# Substitutions in a minibinder against a diguanylate cyclase

The target was a diguanylate cyclase from Rhodospirillales, possibly a single domain of the protein.

Target sequence: MAELLERIGELERLAITDELTGLLNRRGFQAELKRALSSASRYGEQGVLIYIDLDGFKPINDTYGHAAGDEVLRRVAGLLRDNTRDTDYVGRMGGDEFAVLLTRATWEDGLSRTEAMDRLLNASCSNWQGRVIKIGASLGLQAYGSMDDGQELLGRADAAMYQTKRMRADLTGKRAIA

Starting minibinder: SRRERILAQIRATKNSANDSQLEIFRVKLRIRAAGEMTEEDRAELERLKDAKARDLARVKRLQAQL

Folding the sequences together gives this model.
Amino acid sequence: MAELLERIGELERLAITDELTGLLNRRGFQAELKRALSSASRYGEQGVLIYIDLDGFKPINDTYGHAAGDEVLRRVAGLLRDNTRDTDYVGRMGGDEFAVLLTRATWEDGLSRTEAMDRLLNASCSNWQGRVIKIGASLGLQAYGSMDDGQELLGRADAAMYQTKRMRADLTGKRAIA
Amino acid sequence: SRRERILAQIRATKNSANDSQLEIFRVKLRIRAAGEMTEEDRAELERLKDAKARDLARVKRLQAQL
């Protein structure tokens, strides 16, 4: 009995956790987001969804190898975990994408914390084999509350991330030509 | 109802401030990519920060009407 319960718990943890960073994986994060939106609808709670995409992550892997990229991902995960509360959720959505859910946060507090996170990530670096790798991140946010529809919220976040990725690609293309 | 109209205005104003903040992040990305802040970048950031500040103030005024 006790051995089966322990194994079930381990399998559940593996199903919702990113092995590299120890953060929630996409599935685990989306489950917590669904719960938060339900609580917002039921109890009038509010919060902020933050989406994070790393700038220049592929070039880091191409230049220094995947082990270096993995260290950058671990460093980012640590920064996010150390700068969120027990009631917040942090996930790695895949590749170089992260998400943070600030629960029971006023819109003003969430906006302030998002600006602080933007400064933190973009002022940080990872140290790998004696080399300093600067971290660059592109953030987006969507506040939510009792009046928000979950599909609409995710759609706005996706649109914002898409626009940022296109801008980054355009800037890289202009530089490559020069 | 009046309350529903005010809540809708608050939501729209928060979305507007959120859009301004997203554009601030995009301007910062352009600055990082360029390695320098131009006069045009500084002016754009000031415009966006002012727009966000006006929206934040409007949200507070609307909330006081509930």

All structures and rankings here came from modelling, so every statement about binding is a prediction, not a measurement.

## 1. A33P

The first mutant put proline in place of A33, which lay in the binder's first helix and touched the target's L171. It ranked far lower than its parent, the starting design, and could not be placed reliably on the target. Proline lacks the backbone NH needed for helical hydrogen bonding, so it probably disturbed this stretch of helix.

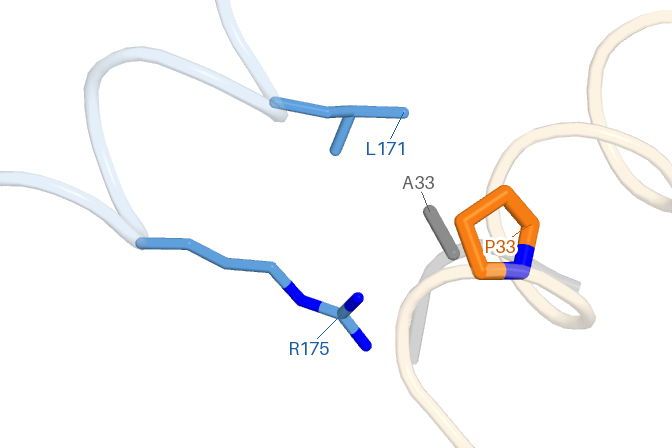
A33P near target L171 and R175, overlaid on the parent's pose, with the old side chain in gray, the new one in orange and target residues in blue. Each close-up shows one of several predicted models, with close polar atoms joined by dashes; the text goes by what most predictions agree on, which may be fewer bonds.

## 2. A17S

Binder A17, also in the first helix, rested against the target's W107. With serine there, the design fell far below the parent, and its binding mode became uncertain. A hydroxyl may be costly beside an aromatic ring, and serine favors helices less than alanine, though the contacts alone did not explain so large a drop.

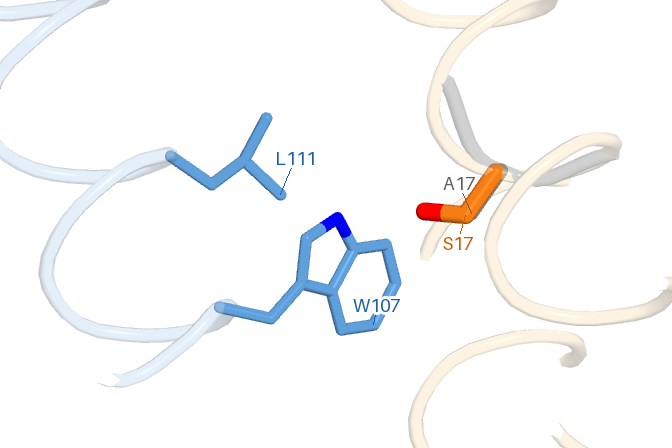
A17S beside target W107 and L111, overlaid on the parent's pose.

## 3. R26K

The binder's R26 hydrogen-bonded to target T164 and the backbone of A160, and lay against M167. Lysine kept the charge, yet the mutant ranked lower and had no dependable modelled position. Charge alone was apparently insufficient: arginine's longer reach and broad guanidinium group can bridge acceptors that lysine cannot easily span.

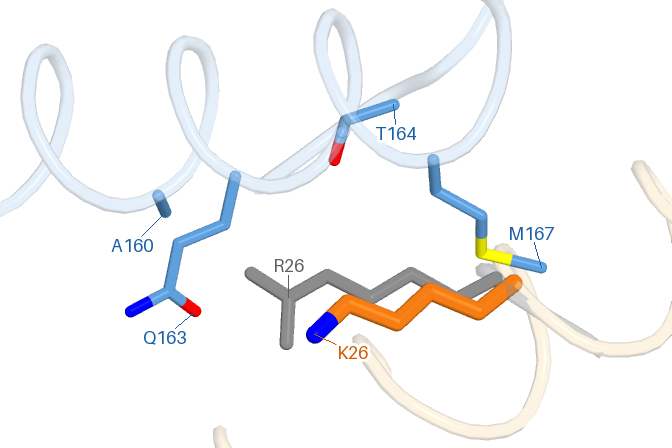
R26K with target A160, Q163, T164 and M167.

## 4. F25K

F25, in the binder's first helix, nestled against target T114, D118 and L139. Changing it to lysine gave a far lower rank and no trustworthy complex. Although D118 offered an opposite charge, a flexible, charged side chain was probably a poor replacement for a ring covering nonpolar surface.

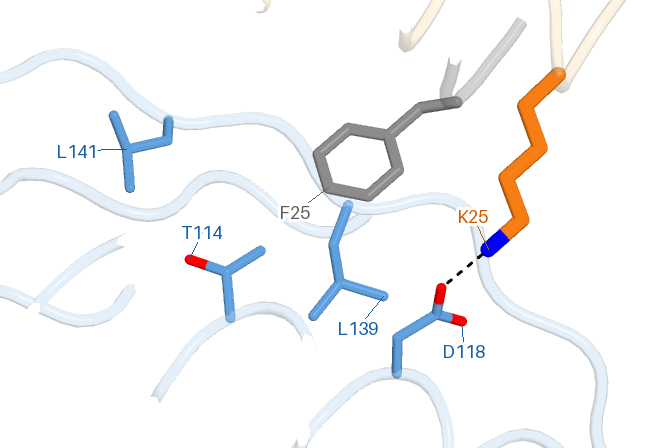
F25K among target T114, D118, L139 and L141.

## 5. K14A and K28R

This mutant changed two lysines in the binder's first helix: K14, which leaned on target W107, and K28, which formed a salt bridge with D118. It ranked higher and became the parent.

A14 still touched W107, and R28 kept the salt bridge, though close to the target's positively charged R119. Binder I10 now reached W107, N18 hydrogen-bonded to the backbone of A143, and L22 met L141. Meanwhile, binder L7, A17 and R30 lost touch with M147, W107 and L171, respectively. The smaller residue at 14 may have let the helix settle differently against W107, but this mutant could not separate the two substitutions' effects.

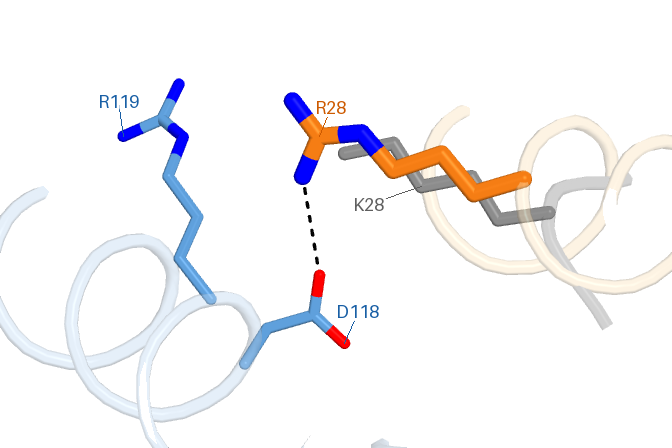
K28R beside target D118 and R119.

## 6. R11I

In the new parent, binder R11 lay along a target loop at M147 and D148, forming a salt bridge with D148 and a hydrogen bond to the backbone of A143. The isoleucine mutant ranked far lower, with no convincing placement. Short, branched and nonpolar, isoleucine could supply neither the charge nor the hydrogen bond, which likely accounted for the loss.

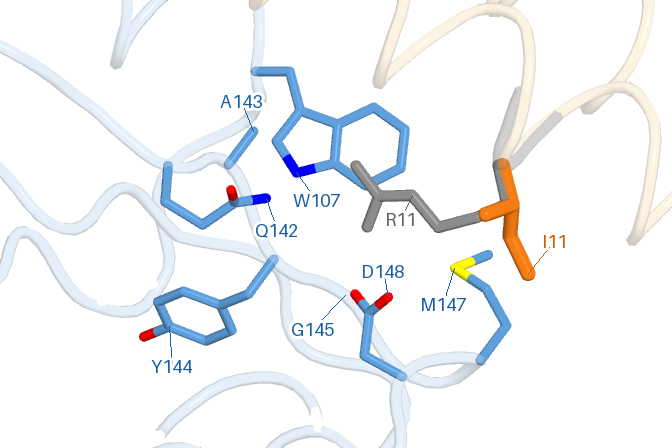
R11I near target A143, M147 and D148, overlaid on the parent's pose.

## 7. R28Q and L29P

Binder R28, the partner of target D118, became glutamine, while L29, which touched M167 and L171, became proline. The pair ranked lower than the parent.

Q28 only grazed D118, and P29 held no lasting contact with the target. Farther away, binder R11 stopped resting on M147, and N18 lost its hydrogen bond to the L141 backbone. The missing salt bridge, the lost leucine contacts or proline's strain on the helix could each have contributed.

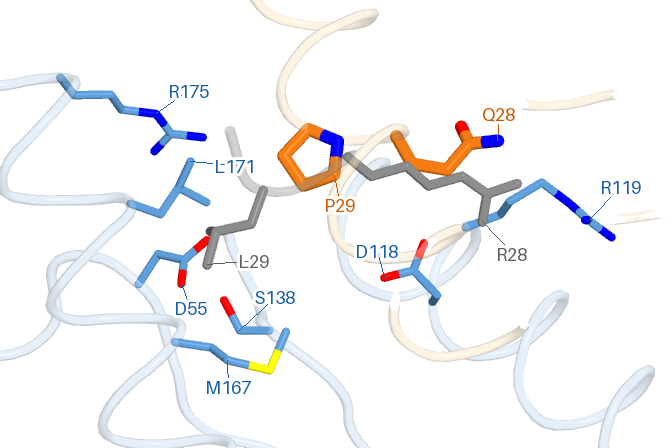
R28Q and L29P with target residues including D118, R119, M167 and L171.

## 8. R11Y and K52N

Tyrosine replaced binder R11 beside target M147 and D148. Asparagine replaced K52, in the binder's second helix, which touched L111 and formed a salt bridge with E115. A far lower rank followed, and the modelling settled on no reliable arrangement. Both substitutions removed a positive charge facing an acidic residue. The result agreed with R11I in suggesting that position 11 needed its charge, although K52N may have shared the responsibility.

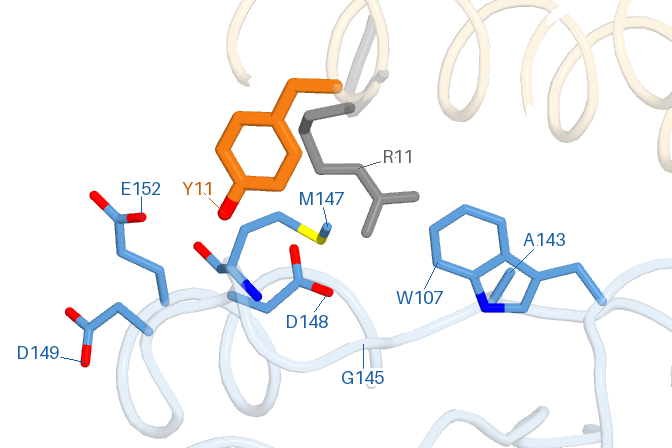
R11Y near target M147, D148 and E152, overlaid on the parent's pose.

## 9. Q63Y

Q63, near the end of the binder's second helix, only brushed the target's loop residue Q46. The tyrosine mutant ranked about level with the parent and was not kept. Y63 did hydrogen-bond to Q46, but such a bond at the edge of an interface may gain little over bonding to water.

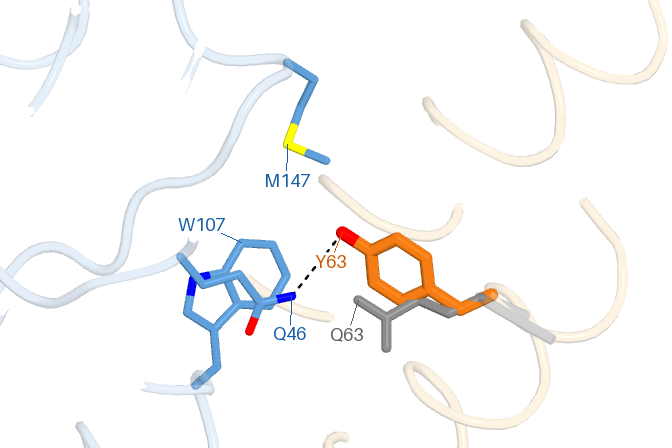
Q63Y with target Q46, W107 and M147.

## 10. N15H

N15, in the binder's first helix, made a hydrogen bond to target R156. Histidine here ranked far higher, and this mutant took over as the parent.

H15 kept a hydrogen bond to R156, lay against that side chain and also bonded to D148. Elsewhere, binder L7 regained M147, R11 formed a salt bridge with E152, and R26 hydrogen-bonded to Q163. Histidine's ring can both donate and accept hydrogen bonds while offering a flat face to arginine, which plausibly suited a site with acidic and basic neighbors.

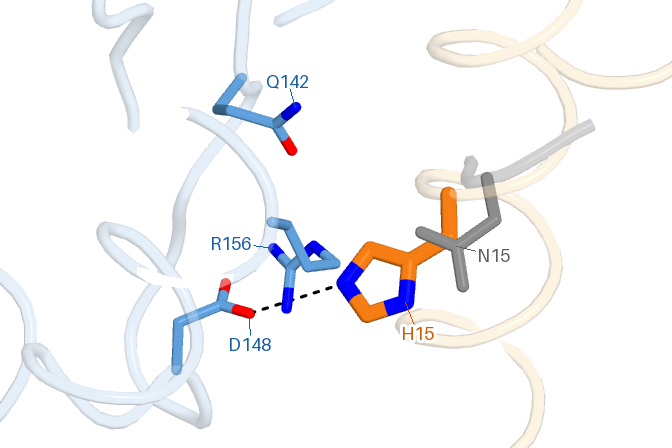
N15H with target Q142, D148 and R156.

## 11. R11K and E23N

Binder R11 now touched M147 and formed salt bridges with D148 and E152, but also sat near the like-charged R156. It was changed to lysine, while E23, a first-helix residue with no persistent target contact, became asparagine. The double mutant ranked higher and was carried forward as the parent.

K11 retained the M147 contact and the E152 salt bridge and hydrogen-bonded to the M147 backbone. The D148 salt bridge disappeared, but so did the close approach to R156. Lysine may therefore have supplied the charge that isoleucine and tyrosine lacked, with less repulsion than arginine. N23 still made no regular contact, though an indirect contribution could not be excluded.

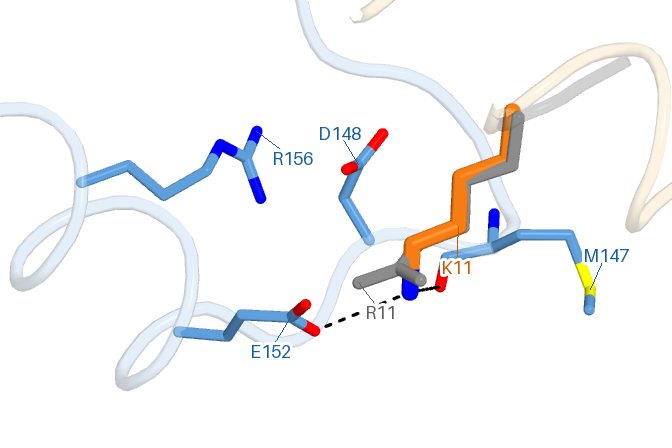
R11K with target M147, D148, E152 and R156.

## 12. Q21F and L22Q

Binder Q21 lay against target L111 and L141 and hydrogen-bonded to E115, while L22 covered G140 and L141 on a target strand. Changing them to phenylalanine and glutamine left the rank essentially unchanged, so the parent stayed.

The binder shifted on the target. F21 met V48, W107, L111, L141 and A143, and Q22 moved against A160. Binder A17 regained W107, N18 bonded to Q142 and the H15 backbone bonded to R156, but I10 left W107 and K11 left M147. The new contacts seemed roughly to offset those given up.

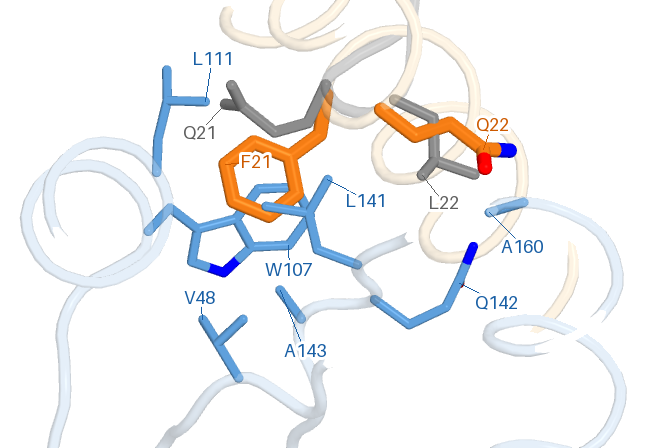
Q21F and L22Q near target W107, L111, L141 and A160, with the parent overlaid on the mutant's pose.

## 13. Q21F

Here phenylalanine replaced binder Q21, the neighbor of target L111, E115 and L141, while L22 was left in place. This mutant ranked far below the parent.

F21 touched only W107 and L111, and could not hydrogen-bond to E115. Binder I10 lost W107, K11 lost its bond to the M147 backbone, and H15 lost its bond to R156. New contacts from L22 to A160, R28 to E115 and L29 to M167 did not compensate. Comparison with the previous mutant suggested that the ring was tolerated when L22Q accompanied it, perhaps because that allowed a pose with room for it.

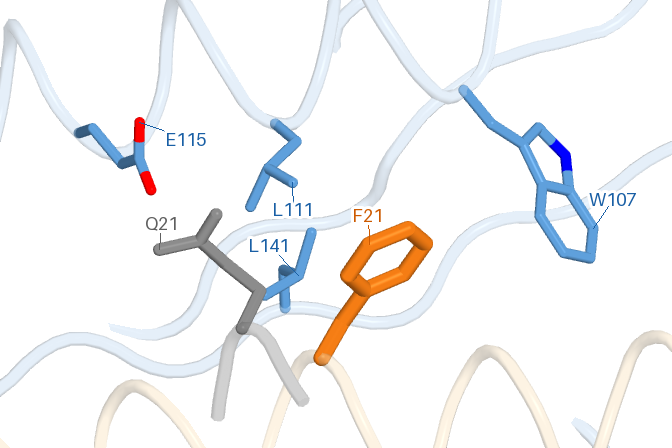
Q21F with target W107, L111, E115 and L141.

## 14. A33L

Binder A33, still against target L171, was enlarged to leucine. The mutant ranked on a par with the parent and was set aside.

L33 also touched L171, but the binder moved: A17 and N18 met W107 and N18 bonded to Q142, while I10 and K11 lost their hold on W107 and M147, respectively. Since leucine was tolerated where proline was not, an intact helix probably mattered more here than side-chain size.

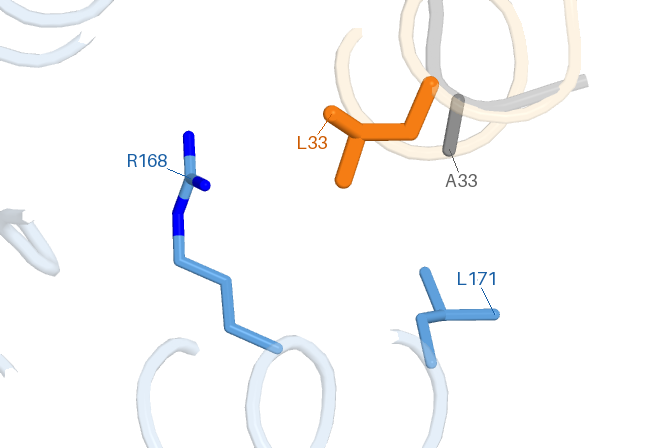
A33L near target R168 and L171, with the parent overlaid on the mutant's pose.

## 15. A14K

Binder A14, resting against target W107, was returned to its original lysine. The rank fell far below the parent's, and alanine was retained.

K14 still touched W107, but binder I10 no longer did, and K11 came away from M147. Salt bridges appeared from binder D19 to R156 and from R28 to E115 without making up the difference. The long side chain probably kept this part of the helix from seating closely, which suggested that K14A had contributed to the gain in mutant 5.

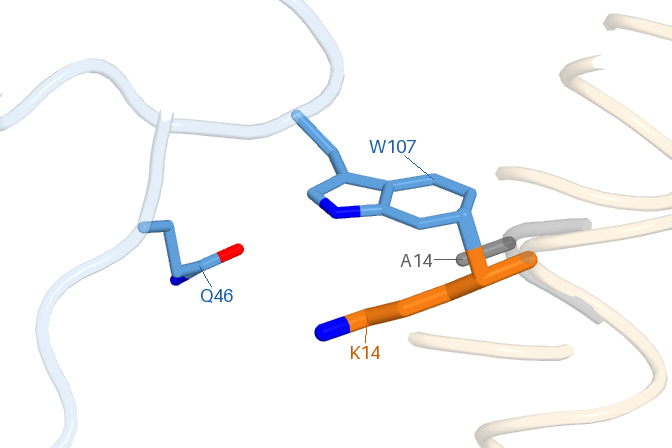
A14K with target Q46 and W107.

## What the predictions favor for this target

The best design was mutant 11, carrying R11K, K14A, N15H, E23N and K28R. It ranked far higher than the starting design, and its interface was predicted with confidence.

Final minibinder: SRRERILAQIKATAHSANDSQLNIFRVRLRIRAAGEMTEEDRAELERLKDAKARDLARVKRLQAQL

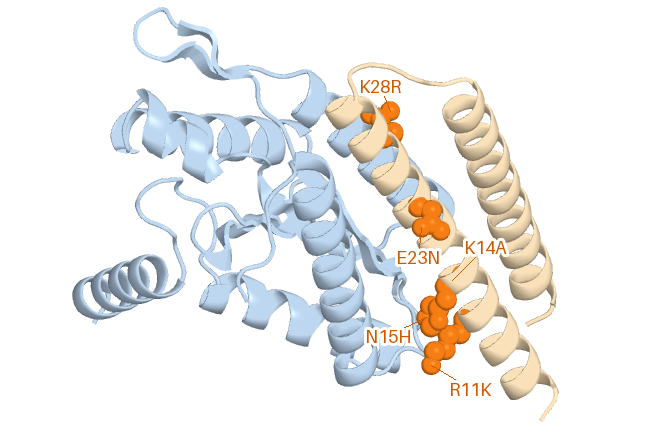
The whole final complex, with the target in pale blue, the binder in pale orange and side chains that differ from the start as orange spheres.

The binder's first helix carried most of the modelled interface. Beside target W107, the predictions favored alanine at binder positions 14 and 17, with I10 and the second helix's L56 and V59 also touching the tryptophan. Around target M147, D148, E152 and R156, they favored histidine at 15 and a positive residue at 11, which was lysine in the best design.

In the middle of the helix, the preferred residues were glutamine at 21 to reach E115, phenylalanine at 25 against T114 and L139, and arginine at 26 for A160, Q163 and T164. Binder R28 paired with D118 and L29 met L171, though neither was changed alone. N18, bonded to the target's strand backbone, and R32, paired with D55, also held the modelled interface but were never varied.

The predictions argued against proline in the first helix, uncharged residues at 11, lysine at 14, 25 or 26, serine at 17, and phenylalanine at 21 while L22 remained. Larger side chains at the margins, at 33 and 63, brought no predicted gain in binding.